# Nanobody variants against a bacterial DNA mismatch endonuclease

The target is a bacterial DNA mismatch endonuclease (patch repair protein).

Target sequence: MEPLETTPAVRARMSKQSSRDTQVELALRRALYAAGLRYRVHRRPVRGVRREADIVFVSARVAVFVDGCFWHGCPEHATWPKRNAEFWRTKIEGNRSRDLDTDTRLAEAGWLAVRVWEHESAEAAAERVRAVVELRRAAH

Starting nanobody, numbered sequentially like the target: EVQLVESGGGQVETGGSLRLSCQASGSTFIPLLMAWFRQRPGKEREFVATINYSGSDITYGSSVKGRFTISRDNAKSTVYLQMNSLKPEDTAVYYCYAITQYSNSWGQGTQVTVSS

The predicted pose of the binder on its target:
């Protein structure tokens, strides 16, 4: 396949996608901490799963990922350029498949993946994560 | 947003059995974990059982362990709760709960009444 041309907007999204400690991630961490939750950051919860979670609750076995809307196919914001549309659709569908594979492998090791869209408010996302952590603590 | 519809509730005598069902629909994201909760009269909602997508991780609340069995049929997008050896203290509204990759959702609940 010939090298694909990308727009400045697409290149900017790619750059943001690779960053740790995004504004969204930091806001979520602050909200979780304010809710009384304690966690670790940027950890692999399972040695055999080659994916680092953004936030990890060790005792509850909950792994949180903050997902960019473009790369992970957010129903609300996922758009791709009409130029090279098949390439982008295939790339994003591959990312979603890889996410499910990660989440399934984590589940087999007793962990629950929770994903947060970059567009979610930190307060709503924190409440959703807190509810999952509390469920896991009650179940184990 | 996943939609959850419970069924199978009703009235049964002490020692009897019921099977609850909860069908998930309307979401592009798979329920990675499905659960049952219940709310007994005058009590807060409490955990009953969970099951992950593959069925490899199943957990029960202490008050139902050994009597209730959770299972799922992914082809039908349905989770089940087989309730055996029912007691009056099992009387509650039973709620289905699903955690997808990106959302948590509750069903409307189904009433279970265990008469003495």
């Amino acid at each position: 396949m010939e090298p694909l041309e990308t727009t400045p907007a697409v290149r900017a999204r790619m750059s943001k996608q690779s960053s740790r400690d995004t504004q969204v991630e930091l806001a979520l961490r602050r909200a979780l901490y304010a809710a009384g939750l304690r966690y670790r950051v940027h950890r692999r919860p399972v040695r055999g799963v080659r994916r680092e979670a953004d936030i990890v609750f060790v005792s509850a076995r909950v792994a949180v990922f903050v997902d960019g809307c473009f790369w992970h196919g957010c129903p609300e914001h996922a758009t791709w350029p009409k130029r090279n549309a098949e390439f982008w659709r295939t790339k994003i569908e591959g990312n979603r498949s890889r996410d499910l594979d990660t989440d399934t492998r984590l589940a087999e090791a007793g962990w629950l993946a929770v994903r947060v869209w970059e567009h979610e408010s930190a307060e709503a996302a924190a409440e959703r994560v807190r509810a999952v952590v509390e469920l896991r603590r009650a179940a184990h | 947003e996943v939609q959850l519809v419970e069924s199978g509730g009703g009235q049964v005598e002490t020692g009897g059995s019921l099977r609850l069902s909860c069908q998930a629909s309307g979401s592009t994201f798979i329920p990675l974990l499905m659960a049952w909760f219940r709310q007994r009269p005058g009590k807060e909602r409490e955990f009953v059982a969970t099951i992950n997508y593959s069925g490899s991780d199943i957990t029960y609340g202490s008050s139902v362990k050994g009597r209730f069995t959770i299972s799922r049929d992914n082809a039908k997008s349905t989770v089940y709760l087989q309730m055996n050896s029912l007691k009056p203290e099992d009387t509650a509204v039973y709620y289905c709960y699903a955690i997808t990759q990106y959302s948590n959702s509750w069903g409307q609940g189904t009433q279970v009444t265990v008469s003495s």

All structures and binding changes here are computed predictions, not measurements.

## 1. Y102D

Problem: Would Y102D tighten or loosen the binder's predicted grip on the target?

Solution: Loosen it, greatly. In CDR3, Y102 lies against the target's D67, R115 and W117, hydrogen-bonding to D67 and, through its backbone, to R128. With aspartate, the model finds no reliable placement for the binder. Losing the ring and bringing a negative charge toward D67 probably both hurt. The starting design remains the parent sequence.

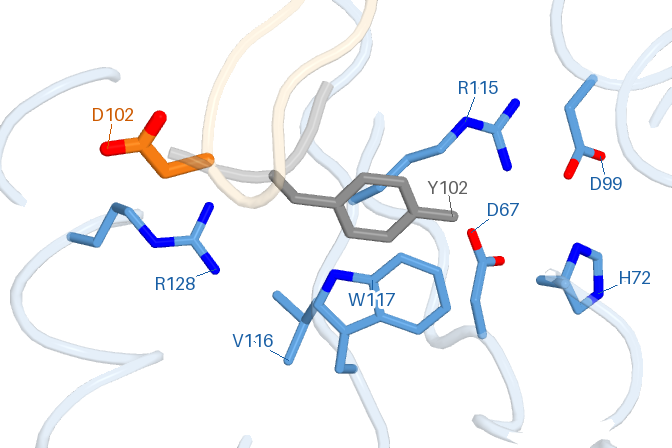
Y102D, with the old side chain in gray, the new one in orange and target residues, including D67, R115, W117 and R128, in blue. Here and below, any dashes link polar atoms that lie close in one sampled model; only those that persist from model to model count as bonds in the text.

## 2. Y97R

Problem: Does the Y97R variant enhance predicted binding?

Solution: No, it reduces it sharply. Y97 in CDR3 rests on L135 of a target helix, whereas arginine only grazes L135 and A131. New contacts from binder L33 to target L135 and binder Q101 to target R115 do not compensate. A flexible, charged side chain likely covers the leucine poorly, and the parent sequence stays.

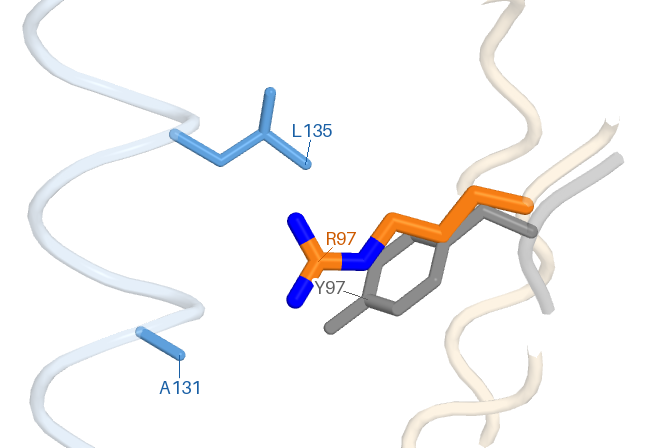
Y97R beside target A131 and L135.

## 3. I99E + Y102F

Problem: Does I99E + Y102F strengthen binding in the model?

Solution: No, predicted binding gets far weaker, and no dependable complex emerges. In the parent sequence, which we keep, CDR3's I99 sits against the target's hydrophobic L112 and V132, an unpromising place for glutamate. Phenylalanine at 102 retains the ring but lacks the hydroxyl to bond with target D67. Either substitution could be responsible.

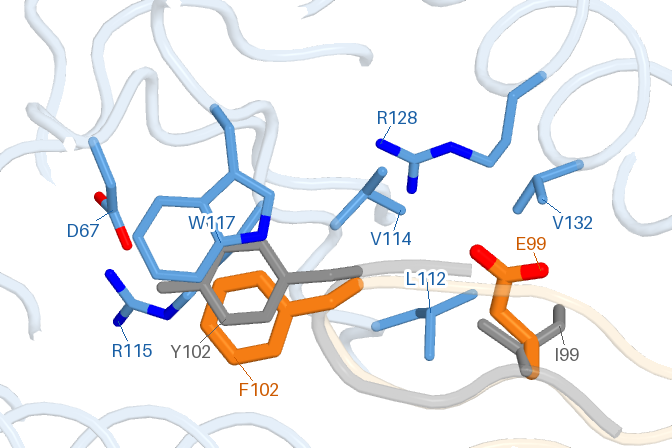
I99E + Y102F with target D67, L112, R115, W117 and V132.

## 4. F29Y

Problem: Is predicted binding diminished in the F29Y variant?

Solution: No, it is about the same. F29 in CDR1 meets target P75, R96 and W117, while tyrosine merely brushes P75 and W117. Since loosening these contacts costs little, they probably carry little of the interface. The parent sequence keeps F29.

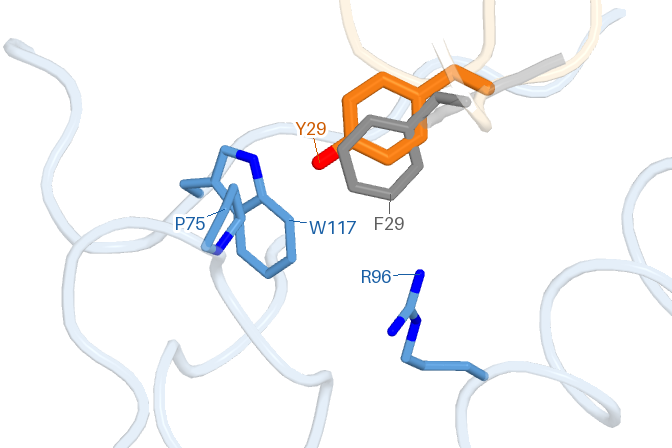
F29Y near target P75, R96 and W117.

## 5. Q101P

Problem: Would Q101P tighten or loosen the modelled grip?

Solution: Tighten it. Q101 in CDR3 hydrogen-bonds to target D103 and pairs backbone to backbone with R115, on a target strand. Proline gives up the D103 bond, preserves the pairing and settles against R115. Its ring restricts the backbone, which may hold CDR3 in a shape that suits the strand. This variant becomes the parent sequence.

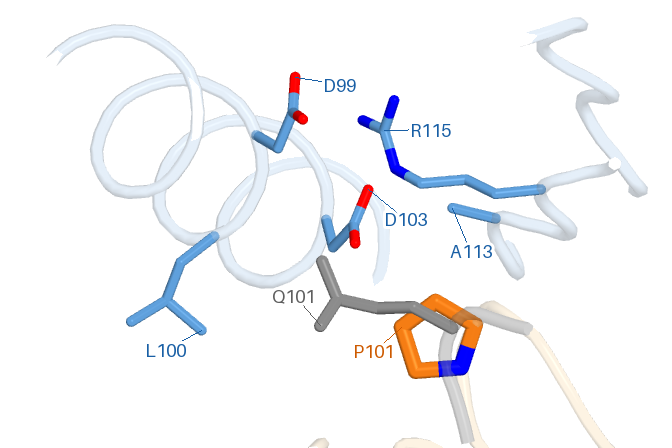
Q101P with target D103, A113 and R115.

## 6. T59D + S103P

Problem: Does the T59D + S103P variant enhance computed binding?

Solution: No, it reduces it greatly, leaving the binder's position uncertain. T59 in CDR2 had contacted target A139, and S103 in CDR3 had only skimmed target R128. Aspartate may be unwelcome beside a nonpolar alanine, or proline may distort the loop next to binder Y102. We cannot separate the effects, and neither substitution is kept.

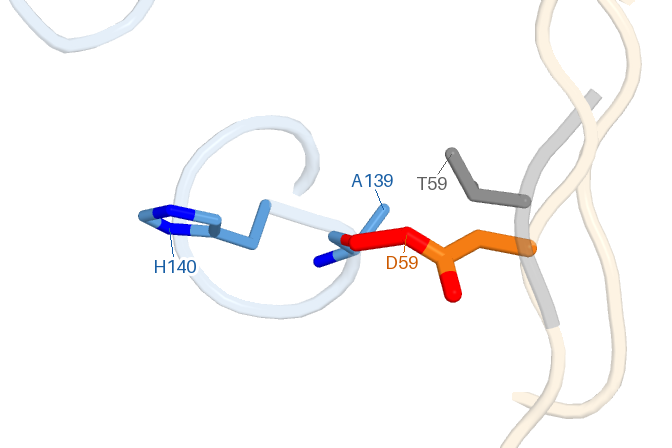
T59D beside target A139 and H140.

## 7. N104E

Problem: Does N104E strengthen predicted binding?

Solution: No, it gets much weaker, with no convincing docked arrangement. N104 in CDR3 lies along target R128 and hydrogen-bonds to its backbone. Glutamate might look like a natural partner for arginine, but it is longer and cannot donate a hydrogen bond as the amide can. That lost fit may explain the result. N104 stays.

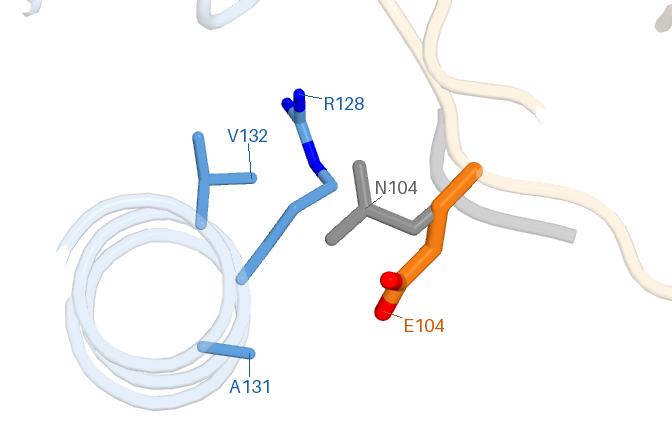
N104E with target R128, A131 and V132.

## 8. S54A

Problem: Is computed binding diminished in the S54A variant?

Solution: No, it is essentially unchanged. Neither serine nor alanine at this CDR2 position makes lasting contact with the target, so the hydroxyl seems dispensable. The parent sequence retains serine.

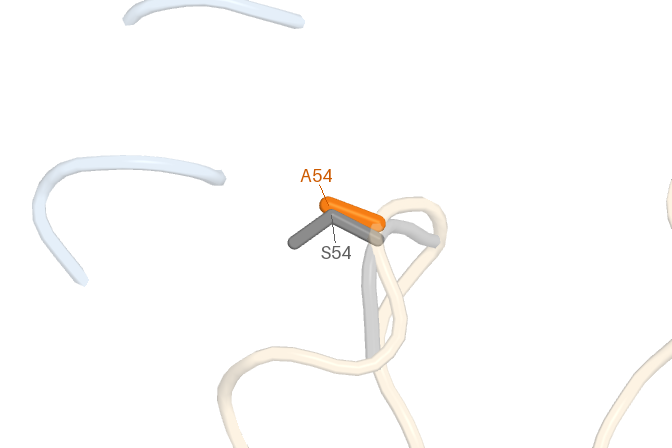
S54A, with no target residue close enough to be drawn.

## 9. L33Y + T50I + Y97T

Problem: Would L33Y + T50I + Y97T tighten or loosen the predicted grip?

Solution: Loosen it considerably. Tyrosine at 33 in CDR1 still meets target L112, as leucine did. However, T50 in CDR2 and Y97 both rested on target L135, and now I50 barely reaches L135 and A139 while T97 has no stable contact. In CDR1, I30 also loses target L100, and L32 loses target L112 and A113.

Uncovering L135 is a plausible cause, consistent with Y97R, though no substitution is isolated here. The parent sequence stands.

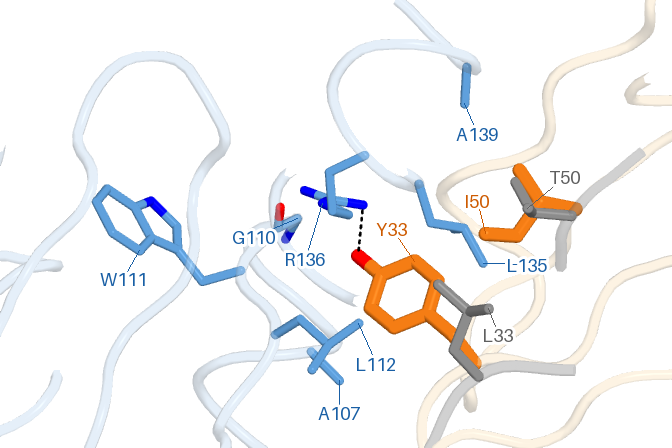
L33Y + T50I with target L112, L135 and A139.

## 10. I99V + P101W

Problem: Does the I99V + P101W variant enhance modelled binding?

Solution: No, it reduces it by a wide margin. The shorter valine keeps target V132 but loses L112. Tryptophan retains proline's contact and backbone pairing with target R115, reaches D99 and L100, and hydrogen-bonds to D103. Binder Y102 also gains target V116.

These added contacts do not explain the decline, which may reflect lost proline rigidity or poorer coverage of L112. Neither substitution is carried forward.

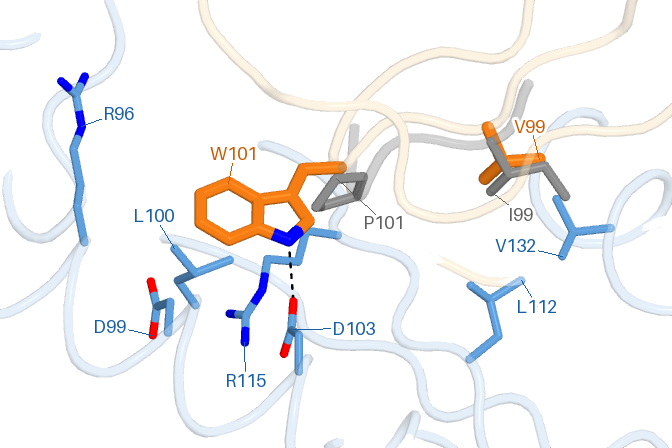
I99V + P101W with target D99, L100, D103, L112, R115 and V132.

## 11. S54A + S56N + I99H

Problem: Does S54A + S56N + I99H strengthen predicted binding?

Solution: Yes, it strengthens it. In CDR2, neither serine held a steady contact. Now A54 leans on E108 in a target helix, N56 hydrogen-bonds to that residue's backbone, and binder Y53 gains target T104. H99 keeps isoleucine's contacts with target L112 and V132, adds V114 and hydrogen-bonds to the backbone of A113.

Histidine may suit this strand because it offers both a flat face and a polar edge. S54A alone changed little, so the gain probably needs at least one of its companions. All three enter the parent sequence.

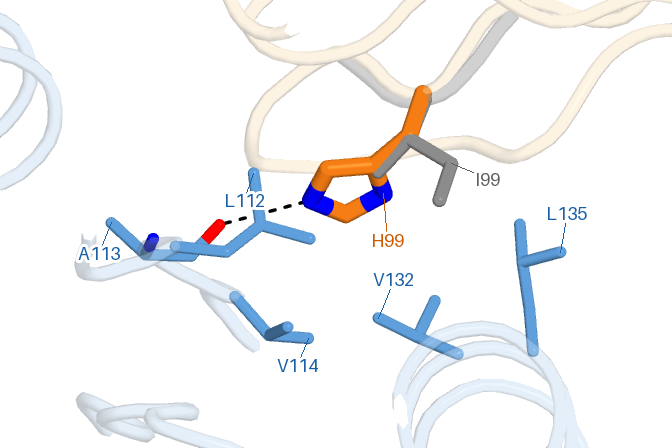
I99H with target L112, A113, V114 and V132.

## 12. F29E + Y102V + N104R

Problem: Is predicted binding diminished in the F29E + Y102V + N104R variant?

Solution: Yes, severely, and the model cannot place the binder with confidence. F29 was by now only brushing target R96 and W117, so the CDR3 substitutions are likelier causes. Valine lacks the ring and hydroxyl that Y102 presents to target D67, R115 and W117. Arginine replaces N104's backbone-binding amide with a positive charge beside target R128. The parent sequence is unchanged.

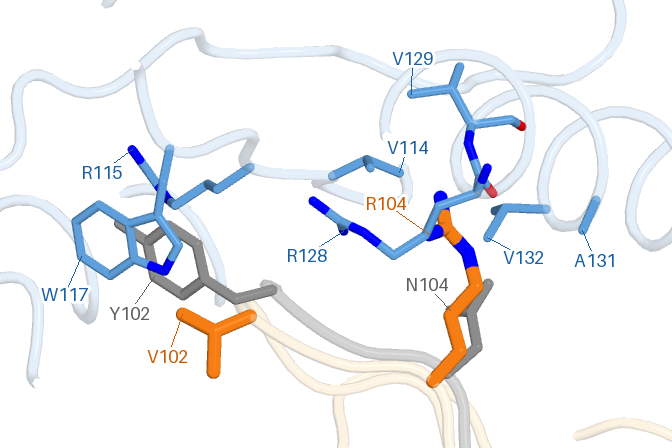
Y102V + N104R laid onto the parent sequence's pose, near target R115, W117 and R128.

## 13. N56W + T59G

Problem: Would N56W + T59G tighten or loosen the computed grip?

Solution: Tighten it. Like asparagine, W56 hydrogen-bonds to the backbone of target E108, but it also spreads over E108, A109 and G110, where the helix ends in a loop. Small residues there plausibly leave room for a broad ring. G59 gives up threonine's contact with target H140 and only skims A139, while framework F47 gains target A138.

Tryptophan is an appealing explanation, but glycine may contribute too. Both join the parent sequence.

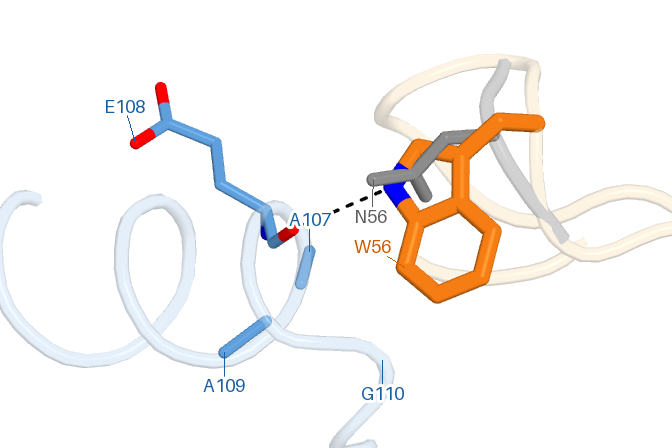
N56W beside target A107, E108, A109 and G110.

## 14. N52Y + Y97I + P101I

Problem: Does the N52Y + Y97I + P101I variant enhance predicted binding?

Solution: No, it reduces it drastically, and no trustworthy complex forms. The variant replaces CDR2's N52, which hydrogen-bonds to the backbone of target A107, and removes the Y97 ring from target L135. It also replaces P101, which lies against target R115 and bonds through its backbone to R115 and R128. Any of these changes might matter, and none is kept.

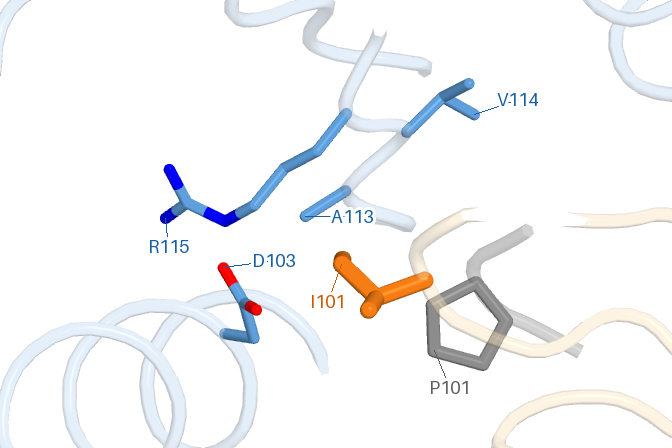
P101I with target D103, A113, V114 and R115.

## 15. Y53F + H99V + P101N

Problem: Does Y53F + H99V + P101N strengthen modelled binding?

Solution: No, it gets far weaker. Y53 in CDR2 rested on target T104, but phenylalanine only grazes T104 and A107. V99 keeps target L112 and V132 while losing V114 and the A113 hydrogen bond. N101 preserves the R115 interactions and bonds to target D103, but loses the backbone bond to R128. Elsewhere, binder L32 gains target L112, and Y102 no longer presses against target D67.

The losses are too scattered to blame on one substitution. The parent sequence stays.

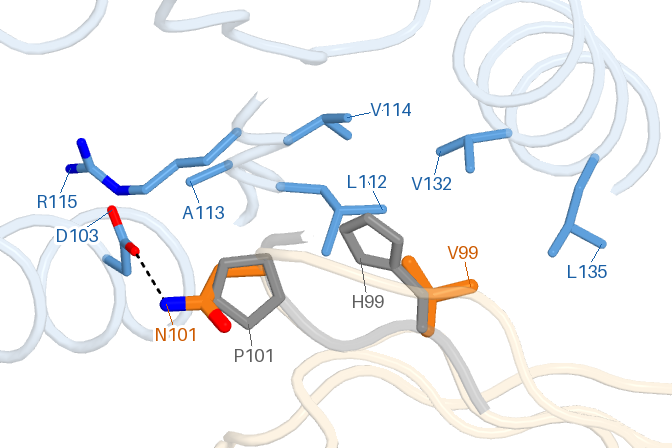
H99V + P101N with target D103, L112, A113, V114, R115 and V132.

## What the target wants from a binder

The best design is variant 13, which carries S54A + S56W + T59G + I99H + Q101P relative to the start. It is predicted to bind far better, with a confidently modelled interface.

Final sequence: EVQLVESGGGQVETGGSLRLSCQASGSTFIPLLMAWFRQRPGKEREFVATINYAGWDIGYGSSVKGRFTISRDNAKSTVYLQMNSLKPEDTAVYYCYAHTPYSNSWGQGTQVTVSS

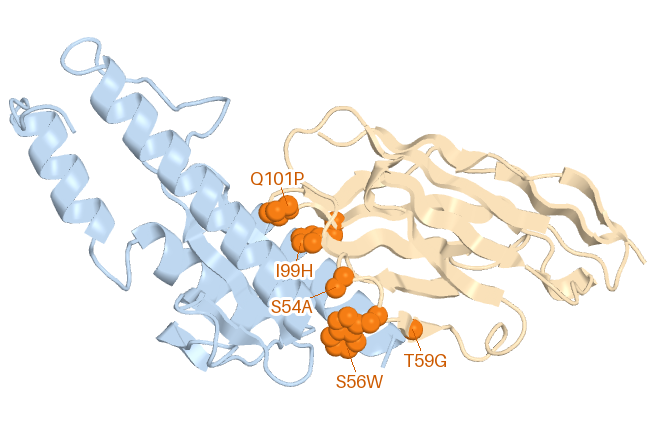
The final complex, with the target in pale blue, the binder in pale orange and side chains that differ from the start as orange spheres.

The predictions favor a CDR3 fitted to the target strand from L112 to W117 and the helix bearing R128. That means histidine at 99 for packing and a backbone hydrogen bond, proline at 101 against target R115, tyrosine at 102 to reach target D67, and asparagine at 104 for the backbone of target R128. They also favor covering target L135 with hydrophobic and aromatic side chains, here binder L33, F37, F47 and Y97.

In CDR2, the favored arrangement follows target T104 through G110, with N52 and W56 bonding to the target backbone and Y53 and A54 lying against the helix. Binder D57 forms a salt bridge with target R136, though its value is untested. Modest changes at binder positions 29 and 54 appear tolerated.

The predictions argue against aspartate at 102, arginine at 97 and glutamate at 104, each damaging alone. Every variant that replaces Y97, Y102 or P101, or shrinks position 99 to valine, fares much worse, although most carry other substitutions too. Extra contacts alone do not make a better design, and the model seems to prefer side chains that add packing while preserving backbone hydrogen bonds.